The target is an IS4 family transposase protein from Escherichia coli.

Target sequence: MELKKLMEHISIIPDYRQVWKVEHKLSDILLLTICAVISGAEDWEDIEDFGETHLDFLKQYGDFENGIPVHDTIARVVSCISPAKFHECFINWMRG

Starting minibinder sequence: SKELKMMLEKVKKIDPNDIKALAYAIAFLLDKRKTVKSKEDLKILKKITKILKEKLDKYKFKNKFQELIYRSLLDALLTYAEEKINN

Folding the sequences together gives this model.
Amino acid sequence: MELKKLMEHISIIPDYRQVWKVEHKLSDILLLTICAVISGAEDWEDIEDFGETHLDFLKQYGDFENGIPVHDTIARVVSCISPAKFHECFINWMRG
Amino acid sequence: SKELKMMLEKVKKIDPNDIKALAYAIAFLLDKRKTVKSKEDLKILKKITKILKEKLDKYKFKNKFQELIYRSLLDALLTYAEEKINN
């Protein structure tokens, strides 16, 4: 899976939190979430657990020096993302 | 491709409630899409994608974001396959 190209597409999504200091960037939270869900994660706690188990892998593509965000943070941030932006990013990623 | 034909037969047998098996099949297609070049193999990839979409219609997602990710990936794979077949 070409995660570097996926990161390029999801990094275009605006972070609604940009006016405040954040521990994890939106693109890093999305990388974690997408990878976890494709690996079979079924809820936000599964996504957090996936991150902790696969930290070294995730560090190859995103900034996780502060570790993995807690599941409540993942849920809150991801729930504010436009579904249309996700659809667009995946289609463009498939096209190359 | 022997791998694509094997995956086609495997996805027909996937229990729609087995999200891990569904996720594995999707990850397989994401990896294979770049190396598939013949129209025959693209049609097999398209068939696999359609079967997975049908299986996911029966799966009860625990949250809307899980559903968004899976449906968006399968829709993108289907669009990709159709574009490559027609070009």

All structures and outcomes here come from computation, and none was measured by experiment.

The first candidate gives the binder tyrosine in place of Asp31, proline in place of Asp75 and glutamate in place of Ala76. The aspartates only graze the target's Met1 and His87, respectively, while Ala76 rests against its Phe90, Ile91 and Met94. The complex is predicted to form far less readily, and no reliable pose emerges. Proline can disrupt a helix and glutamate brings charge to a greasy patch, but the blame cannot be apportioned. The starting design remains the template, the best design so far and the basis for further mutations.

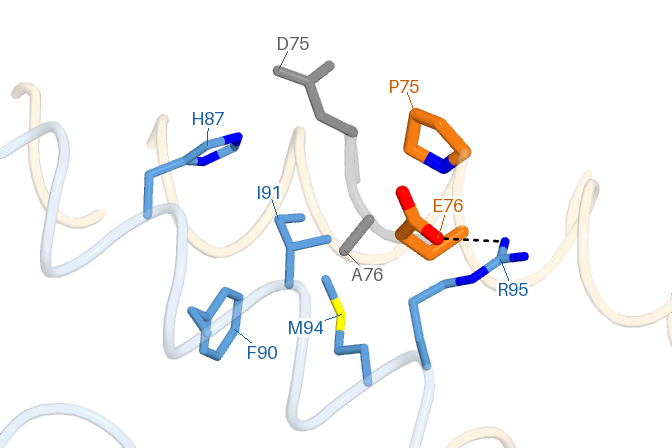
Glutamate at binder position 76 and proline at 75 near the target's His87, Phe90, Ile91 and Met94, with old side chains gray, new ones orange and target residues blue. Only one of the repeated predictions is pictured each time, with dashes for its possible hydrogen bonds; the text goes by what most predictions agree on, which may be fewer bonds.

Next come serine in place of Ala23, which touches the target's Ile38, and alanine in place of Ser72, which touches its Phe90. Predicted affinity goes up, and this becomes the template. Ala72 meets both Phe86 and Phe90, while Ser23 only skims the target. The binder's Lys20 and Asn63 gain hydrogen bonds to the target backbone at Ser39 and Glu42, respectively. Either mutation, or both, could be responsible.

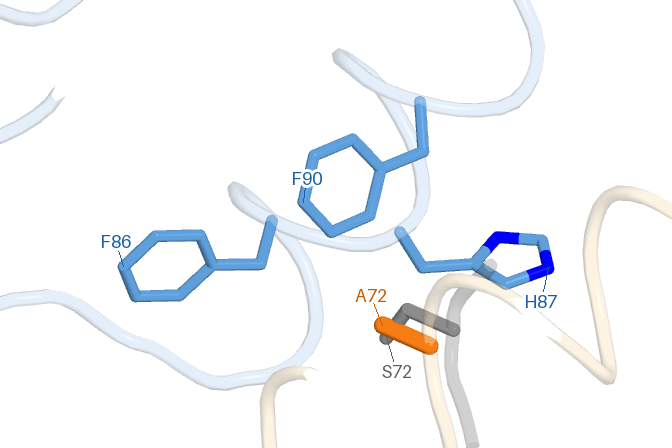
Alanine in place of Ser72, beside the target's Phe86, His87 and Phe90.

Another candidate has asparagine in place of Leu73, which lies against the target's Ile38 and Phe90. The binder is expected to hold on far more loosely than the template, and the model cannot place it with confidence. Asparagine is close to leucine in size, but its amide needs hydrogen-bond partners that these oily neighbors probably cannot supply.

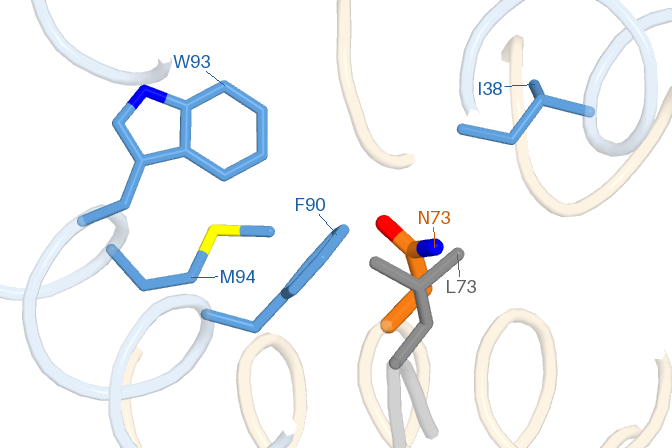
Asparagine in place of Leu73, with the target's Ile38, Phe90, Trp93 and Met94.

Threonine in place of Ser23 adds a methyl group to a residue that brushes the target from Val37 to Gly40. By prediction, this renders the binder less potent. Thr23 presses on Ile38, but the binder's Ile19 loses the target's Glu42, and its Lys20 lets go of Ser39 and Gly40. A branched side chain may be too bulky for this spot.

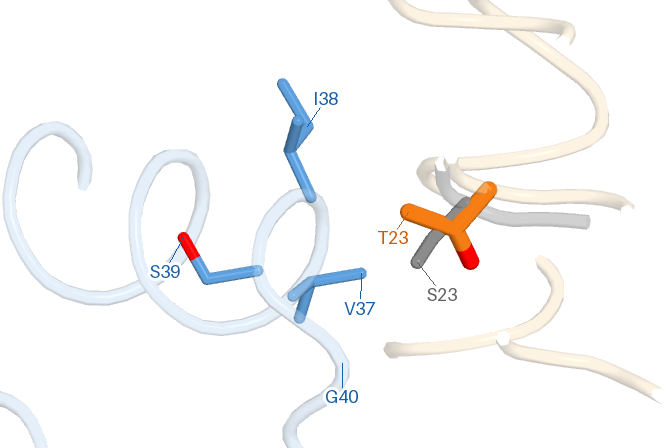
Threonine in place of Ser23, next to the target's Val37, Ile38, Ser39 and Gly40.

Aspartate in place of Ala27 changes a residue that scarcely reaches the target's Ile38. The modelled interface becomes neither stronger nor weaker, and the template stays. Asp27 does contact Ile38, but presumably remains exposed enough to keep its charge in water.

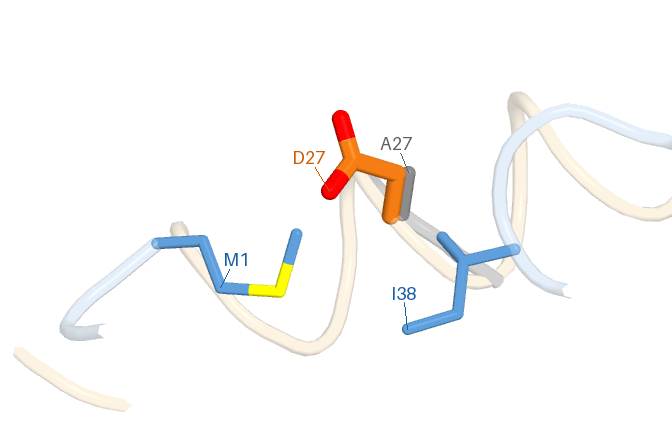
Aspartate in place of Ala27, with the target's Met1 and Ile38.

The next candidate combines isoleucine in place of Leu68, serine in place of Asp75 and tyrosine in place of Ala76. Leu68 sits on the target's Pro83 and Phe86, Asp75 grazes its His87, and Ala76 faces its Phe90, Ile91 and Met94. This binder is predicted to rank far below the template, with no trustworthy pose. A large ring at position 76 could crowd the target, though the other mutations may contribute.

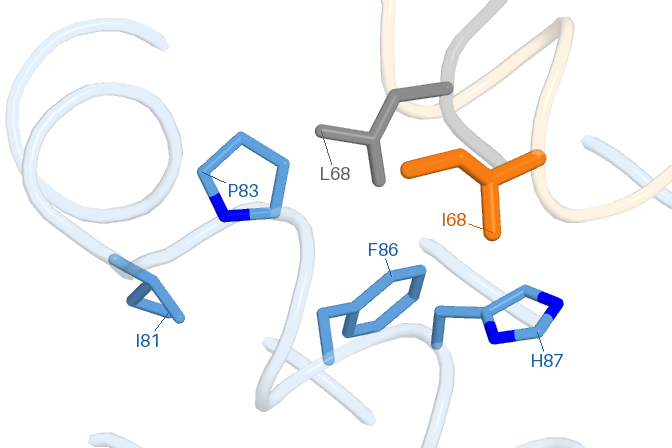
Isoleucine in place of Leu68, near the target's Ile81, Pro83, Phe86 and His87.

Phenylalanine in place of Tyr70 removes the hydroxyl from a residue that both leans on the target's Val37 and hydrogen-bonds to its backbone. The complex is expected to form as readily as before, so the template keeps tyrosine. The ring still meets Val37, suggesting that the hydrogen bond is dispensable. The binder's Lys20 also loses its contacts here, at no apparent net cost.

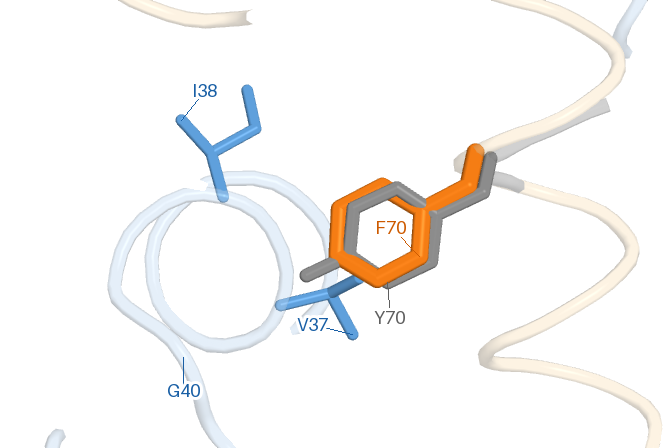
Phenylalanine in place of Tyr70, beside the target's Val37, Ile38 and Gly40.

With isoleucine in place of Gln66, the binder gives up a side chain that touches the target's Glu42 and hydrogen-bonds to the backbone of its Ala41. Computed affinity goes up, making this the new template. Ile66 nestles against Val37, Glu42 and Asp43, and the binder's Leu30 reaches the target's Ile38. The added nonpolar contact seems to outweigh the lost polar ones, which include a salt bridge from the binder's Lys62 to Glu42.

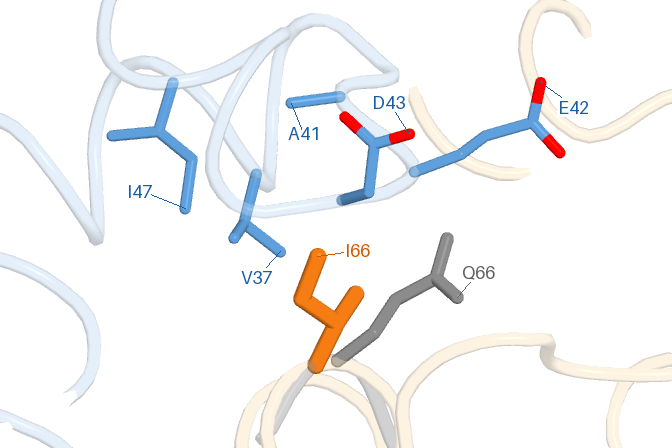
Isoleucine in place of Gln66, among the target's Val37, Ala41, Glu42 and Asp43.

Serine in place of Ala72 restores the original residue at a site touching the target's Phe86 and Phe90. In the model, the binder holds on about as tightly as the template, which keeps alanine. Ser72 meets the same rings, so either small residue appears to fit, and alanine here may not explain the earlier gain.

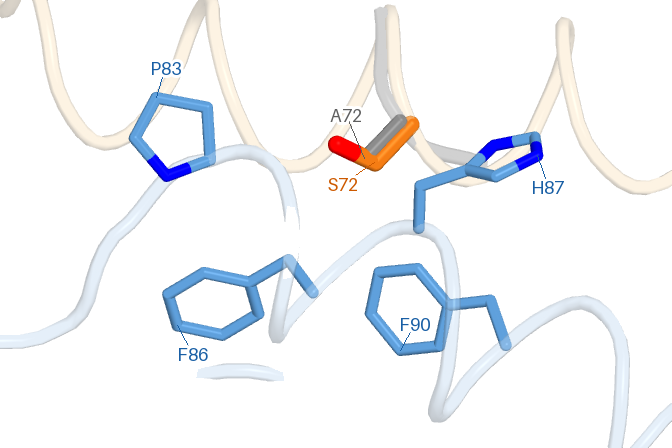
Serine in place of Ala72, facing the target's Phe86, His87 and Phe90.

Now comes methionine in place of Arg33. The arginine forms a salt bridge with the target's Glu2, hydrogen-bonds to its backbone at Trp93 and Met94, and lies along Met94. The binder is predicted to be equally potent, and the template is unchanged. Met33 keeps only the Met94 contact, but the binder's Lys34 joins it there and its Asp31 bonds to the backbone of the target's Met1, perhaps making up the difference.

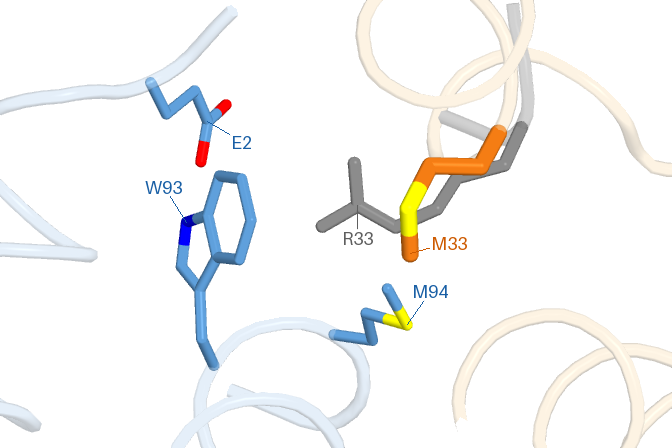
Methionine in place of Arg33, with the target's Glu2, Trp93 and Met94.

Methionine in place of Arg33 is then paired with phenylalanine in place of Leu77, another residue resting on the target's Met94. The computed interface becomes weaker. Phe77 still touches Met94, but Met33 now hardly does, and the binder's Leu30 loses the target's Ile38. Since methionine alone is neutral, the likely cause is the bulkier ring, at least in this combination.

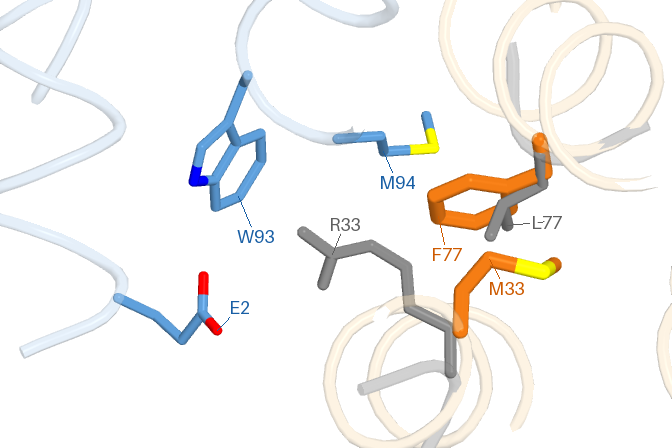
Methionine in place of Arg33 and phenylalanine in place of Leu77, near the target's Glu2, Trp93 and Met94.

Lysine in place of Ala76 puts a long, charged side chain where a methyl group meets the target's Phe90, Ile91 and Met94. The prediction ranks this binder far below the template and offers no dependable pose. Glutamate and tyrosine here accompany the same result, but this mutation acts alone. All are much larger than alanine, which suggests a shortage of room where the helices meet.

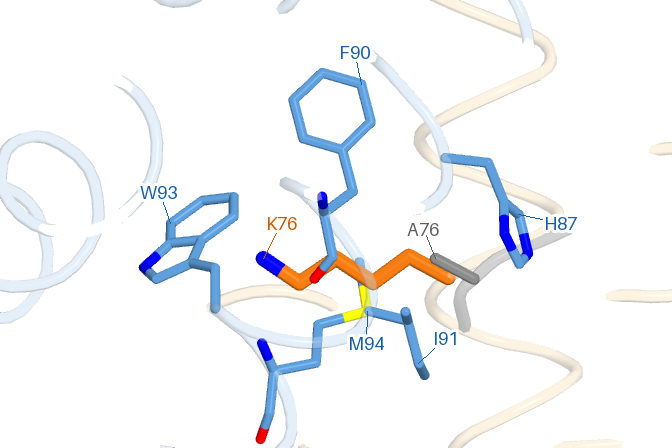
Lysine in place of Ala76, laid onto the template's pose beside the target's Phe90, Ile91 and Met94.

Tryptophan in place of Tyr70 enlarges the ring that sits on the target's Val37 and bonds to its backbone. The complex is predicted to form just as readily, and tyrosine stays. Trp70 lacks the hydrogen bond but covers Val37 and Ile38, while the binder's Leu30 slips off Ile38. Different aromatic rings seem to serve equally well here.

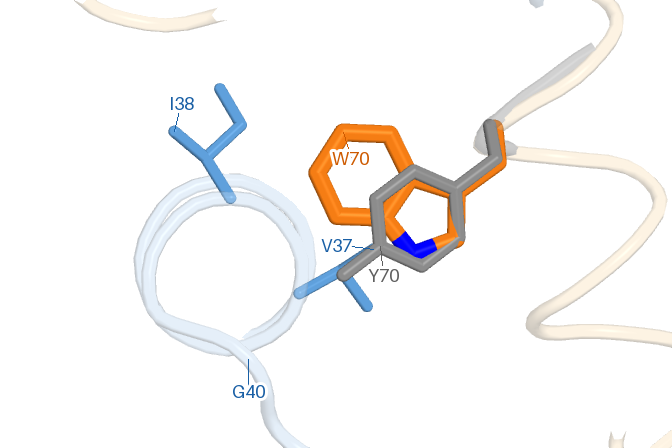
Tryptophan in place of Tyr70, with the target's Val37, Ile38 and Gly40.

Isoleucine in place of Tyr80 alters a residue lying against the target's Met94 and Arg95. Predicted affinity holds steady, leaving the template as it is. Ile80 keeps both neighbors and adds Ile91, so nonpolar bulk probably suffices without a ring.

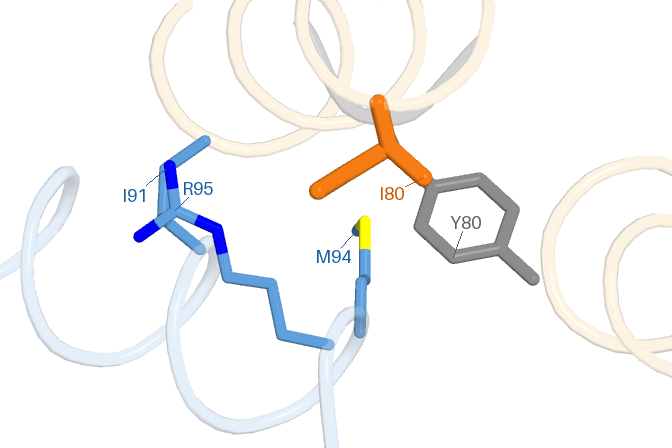
Isoleucine in place of Tyr80, beside the target's Ile91, Met94 and Arg95.

The following candidate has aspartate in place of Leu30, which touches the target's Ile38 and Trp93, and glutamate in place of Ile66, which touches its Val37, Glu42 and Asp43. The binder is expected to hold on much more loosely. Both new side chains make only glancing contact. Each trades a greasy surface for a charge, and Glu66 may also be repelled by the target's acidic loop, but their effects cannot be separated.

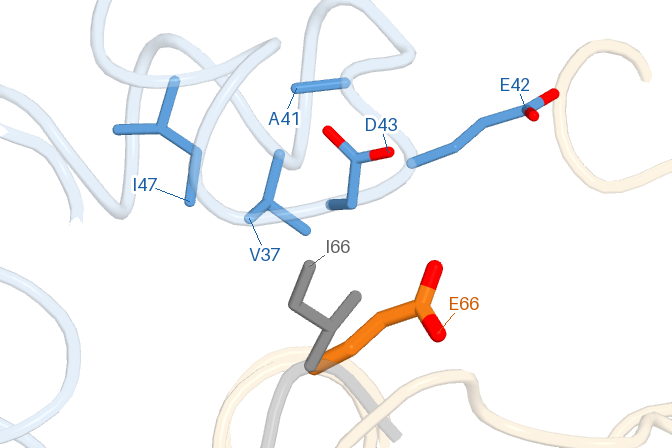
Glutamate in place of Ile66, near the target's Val37, Ala41, Glu42 and Asp43.

Alanine in place of Ser23, glutamate in place of Asn63 and alanine in place of Thr79 arrive together. In the template, the old residues touch the target's Ile38, Trp44 and Ile91, respectively. The binder is predicted to be more potent and becomes the template. Ala23 stays on Ile38, Glu63 adds a hydrogen bond to its contact with Trp44, and Ala79 has no lasting partner. The binder's Phe65 also picks up the target's Leu30 and Thr33. The new hydrogen bond may help, but no mutation can be credited individually.

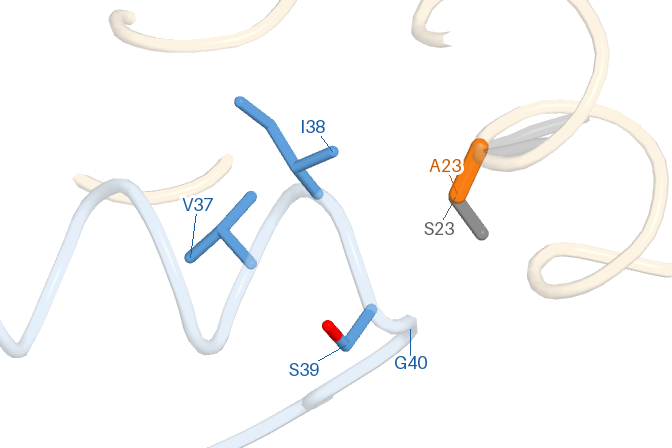
Alanine in place of Ser23, next to the target's Val37, Ile38, Ser39 and Gly40.

Lysine in place of Tyr59 replaces a hydrogen-bond partner of the target's Glu42. The modelled interface becomes weaker. Lys59 forms a salt bridge with Glu42, yet the binder's Phe65 loses the target's Leu30, Thr33 and Ile81. The tyrosine may help position the loop leading to Phe65, a role that an exposed charge pair would not fill.

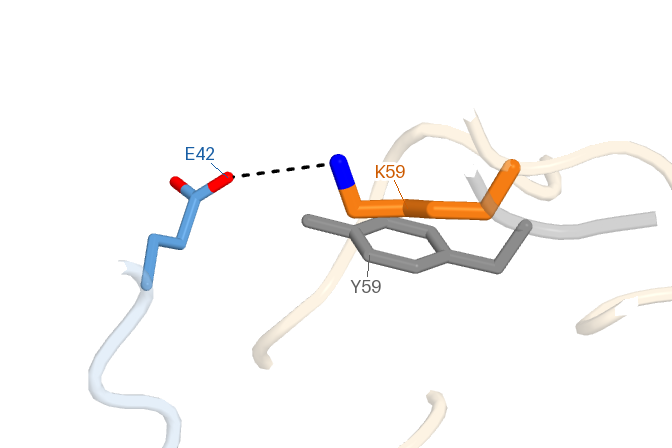
Lysine in place of Tyr59, with the target's Glu42.

Lysine in place of Ala27 revisits a position just within reach of the target's Ile38. By prediction, this binder ranks alongside the template and does not replace it. Lys27 only brushes Ile38. With either charge tolerated, the site probably lies at the interface's watery edge.

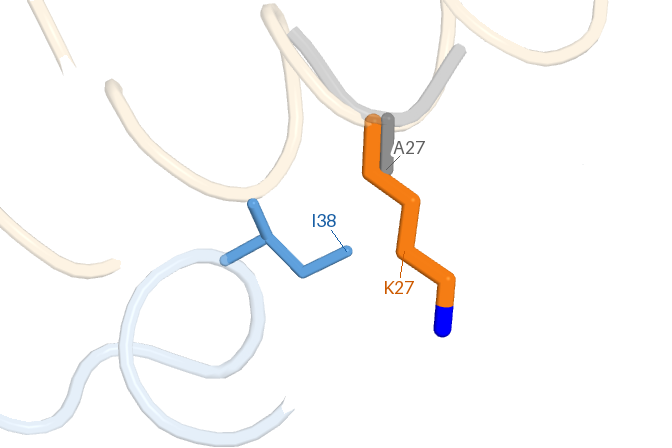
Lysine in place of Ala27, near the target's Ile38.

Valine in place of Ile19 shortens a side chain resting on the target's Glu42. The complex is expected to form as readily as the template's, and isoleucine stays. Val19 keeps the contact, so the extra carbon appears to add little.

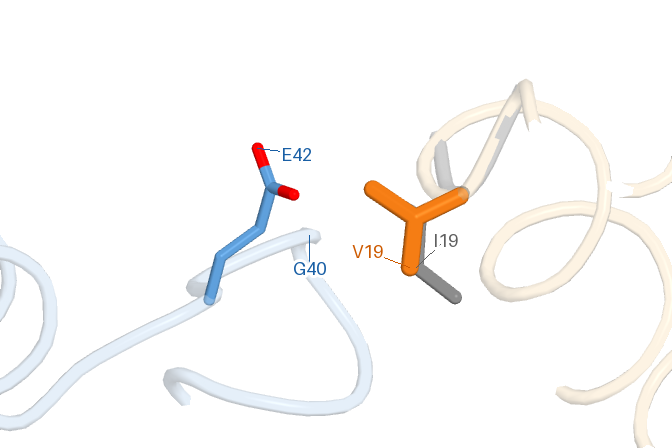
Valine in place of Ile19, beside the target's Gly40 and Glu42.

The best design overall carries glutamate in place of Asn63, isoleucine in place of Gln66, alanine in place of Ser72 and alanine in place of Thr79, with position 23 back at alanine. It is predicted to bind far better than the starting design, with a confidently modelled interface.

Final sequence: SKELKMMLEKVKKIDPNDIKALAYAIAFLLDKRKTVKSKEDLKILKKITKILKEKLDKYKFKEKFIELIYRALLDALLAYAEEKINN

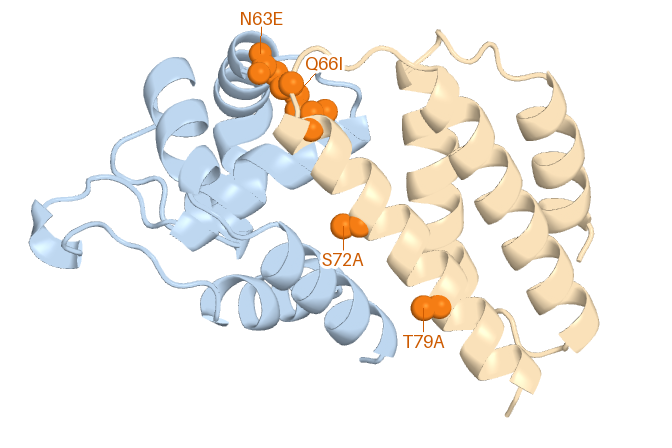
The whole final complex, with the target pale blue, the binder pale orange and side chains that differ from the start as orange spheres.

For this target, the predictions favor a helix that lays nonpolar side chains across Val37, Ile38, Phe86, Phe90, Ile91 and Met94. The binder's Phe65, Leu68, Ile69, Leu73 and Leu77 supply much of that surface, with Leu30 from a neighboring helix covering the target's Trp93 and Met94. They also favor isoleucine at binder position 66, an aromatic ring at 70, alanine or serine at 23 and 72, and alanine at 76. Around the edge, the best model has the binder's Tyr59 and Glu63 hydrogen-bonding to the target's Glu42 and Trp44, while binder positions 19, 27, 33 and 80 tolerate the single mutations tried.

The predictions argue most strongly against a polar residue at binder position 73, a large one at 76, and acidic residues at 30 and 66 together. They also disfavor threonine at 23, lysine at 59 and probably phenylalanine at 77. On the whole, they reward a snug nonpolar fit more dependably than an added salt bridge.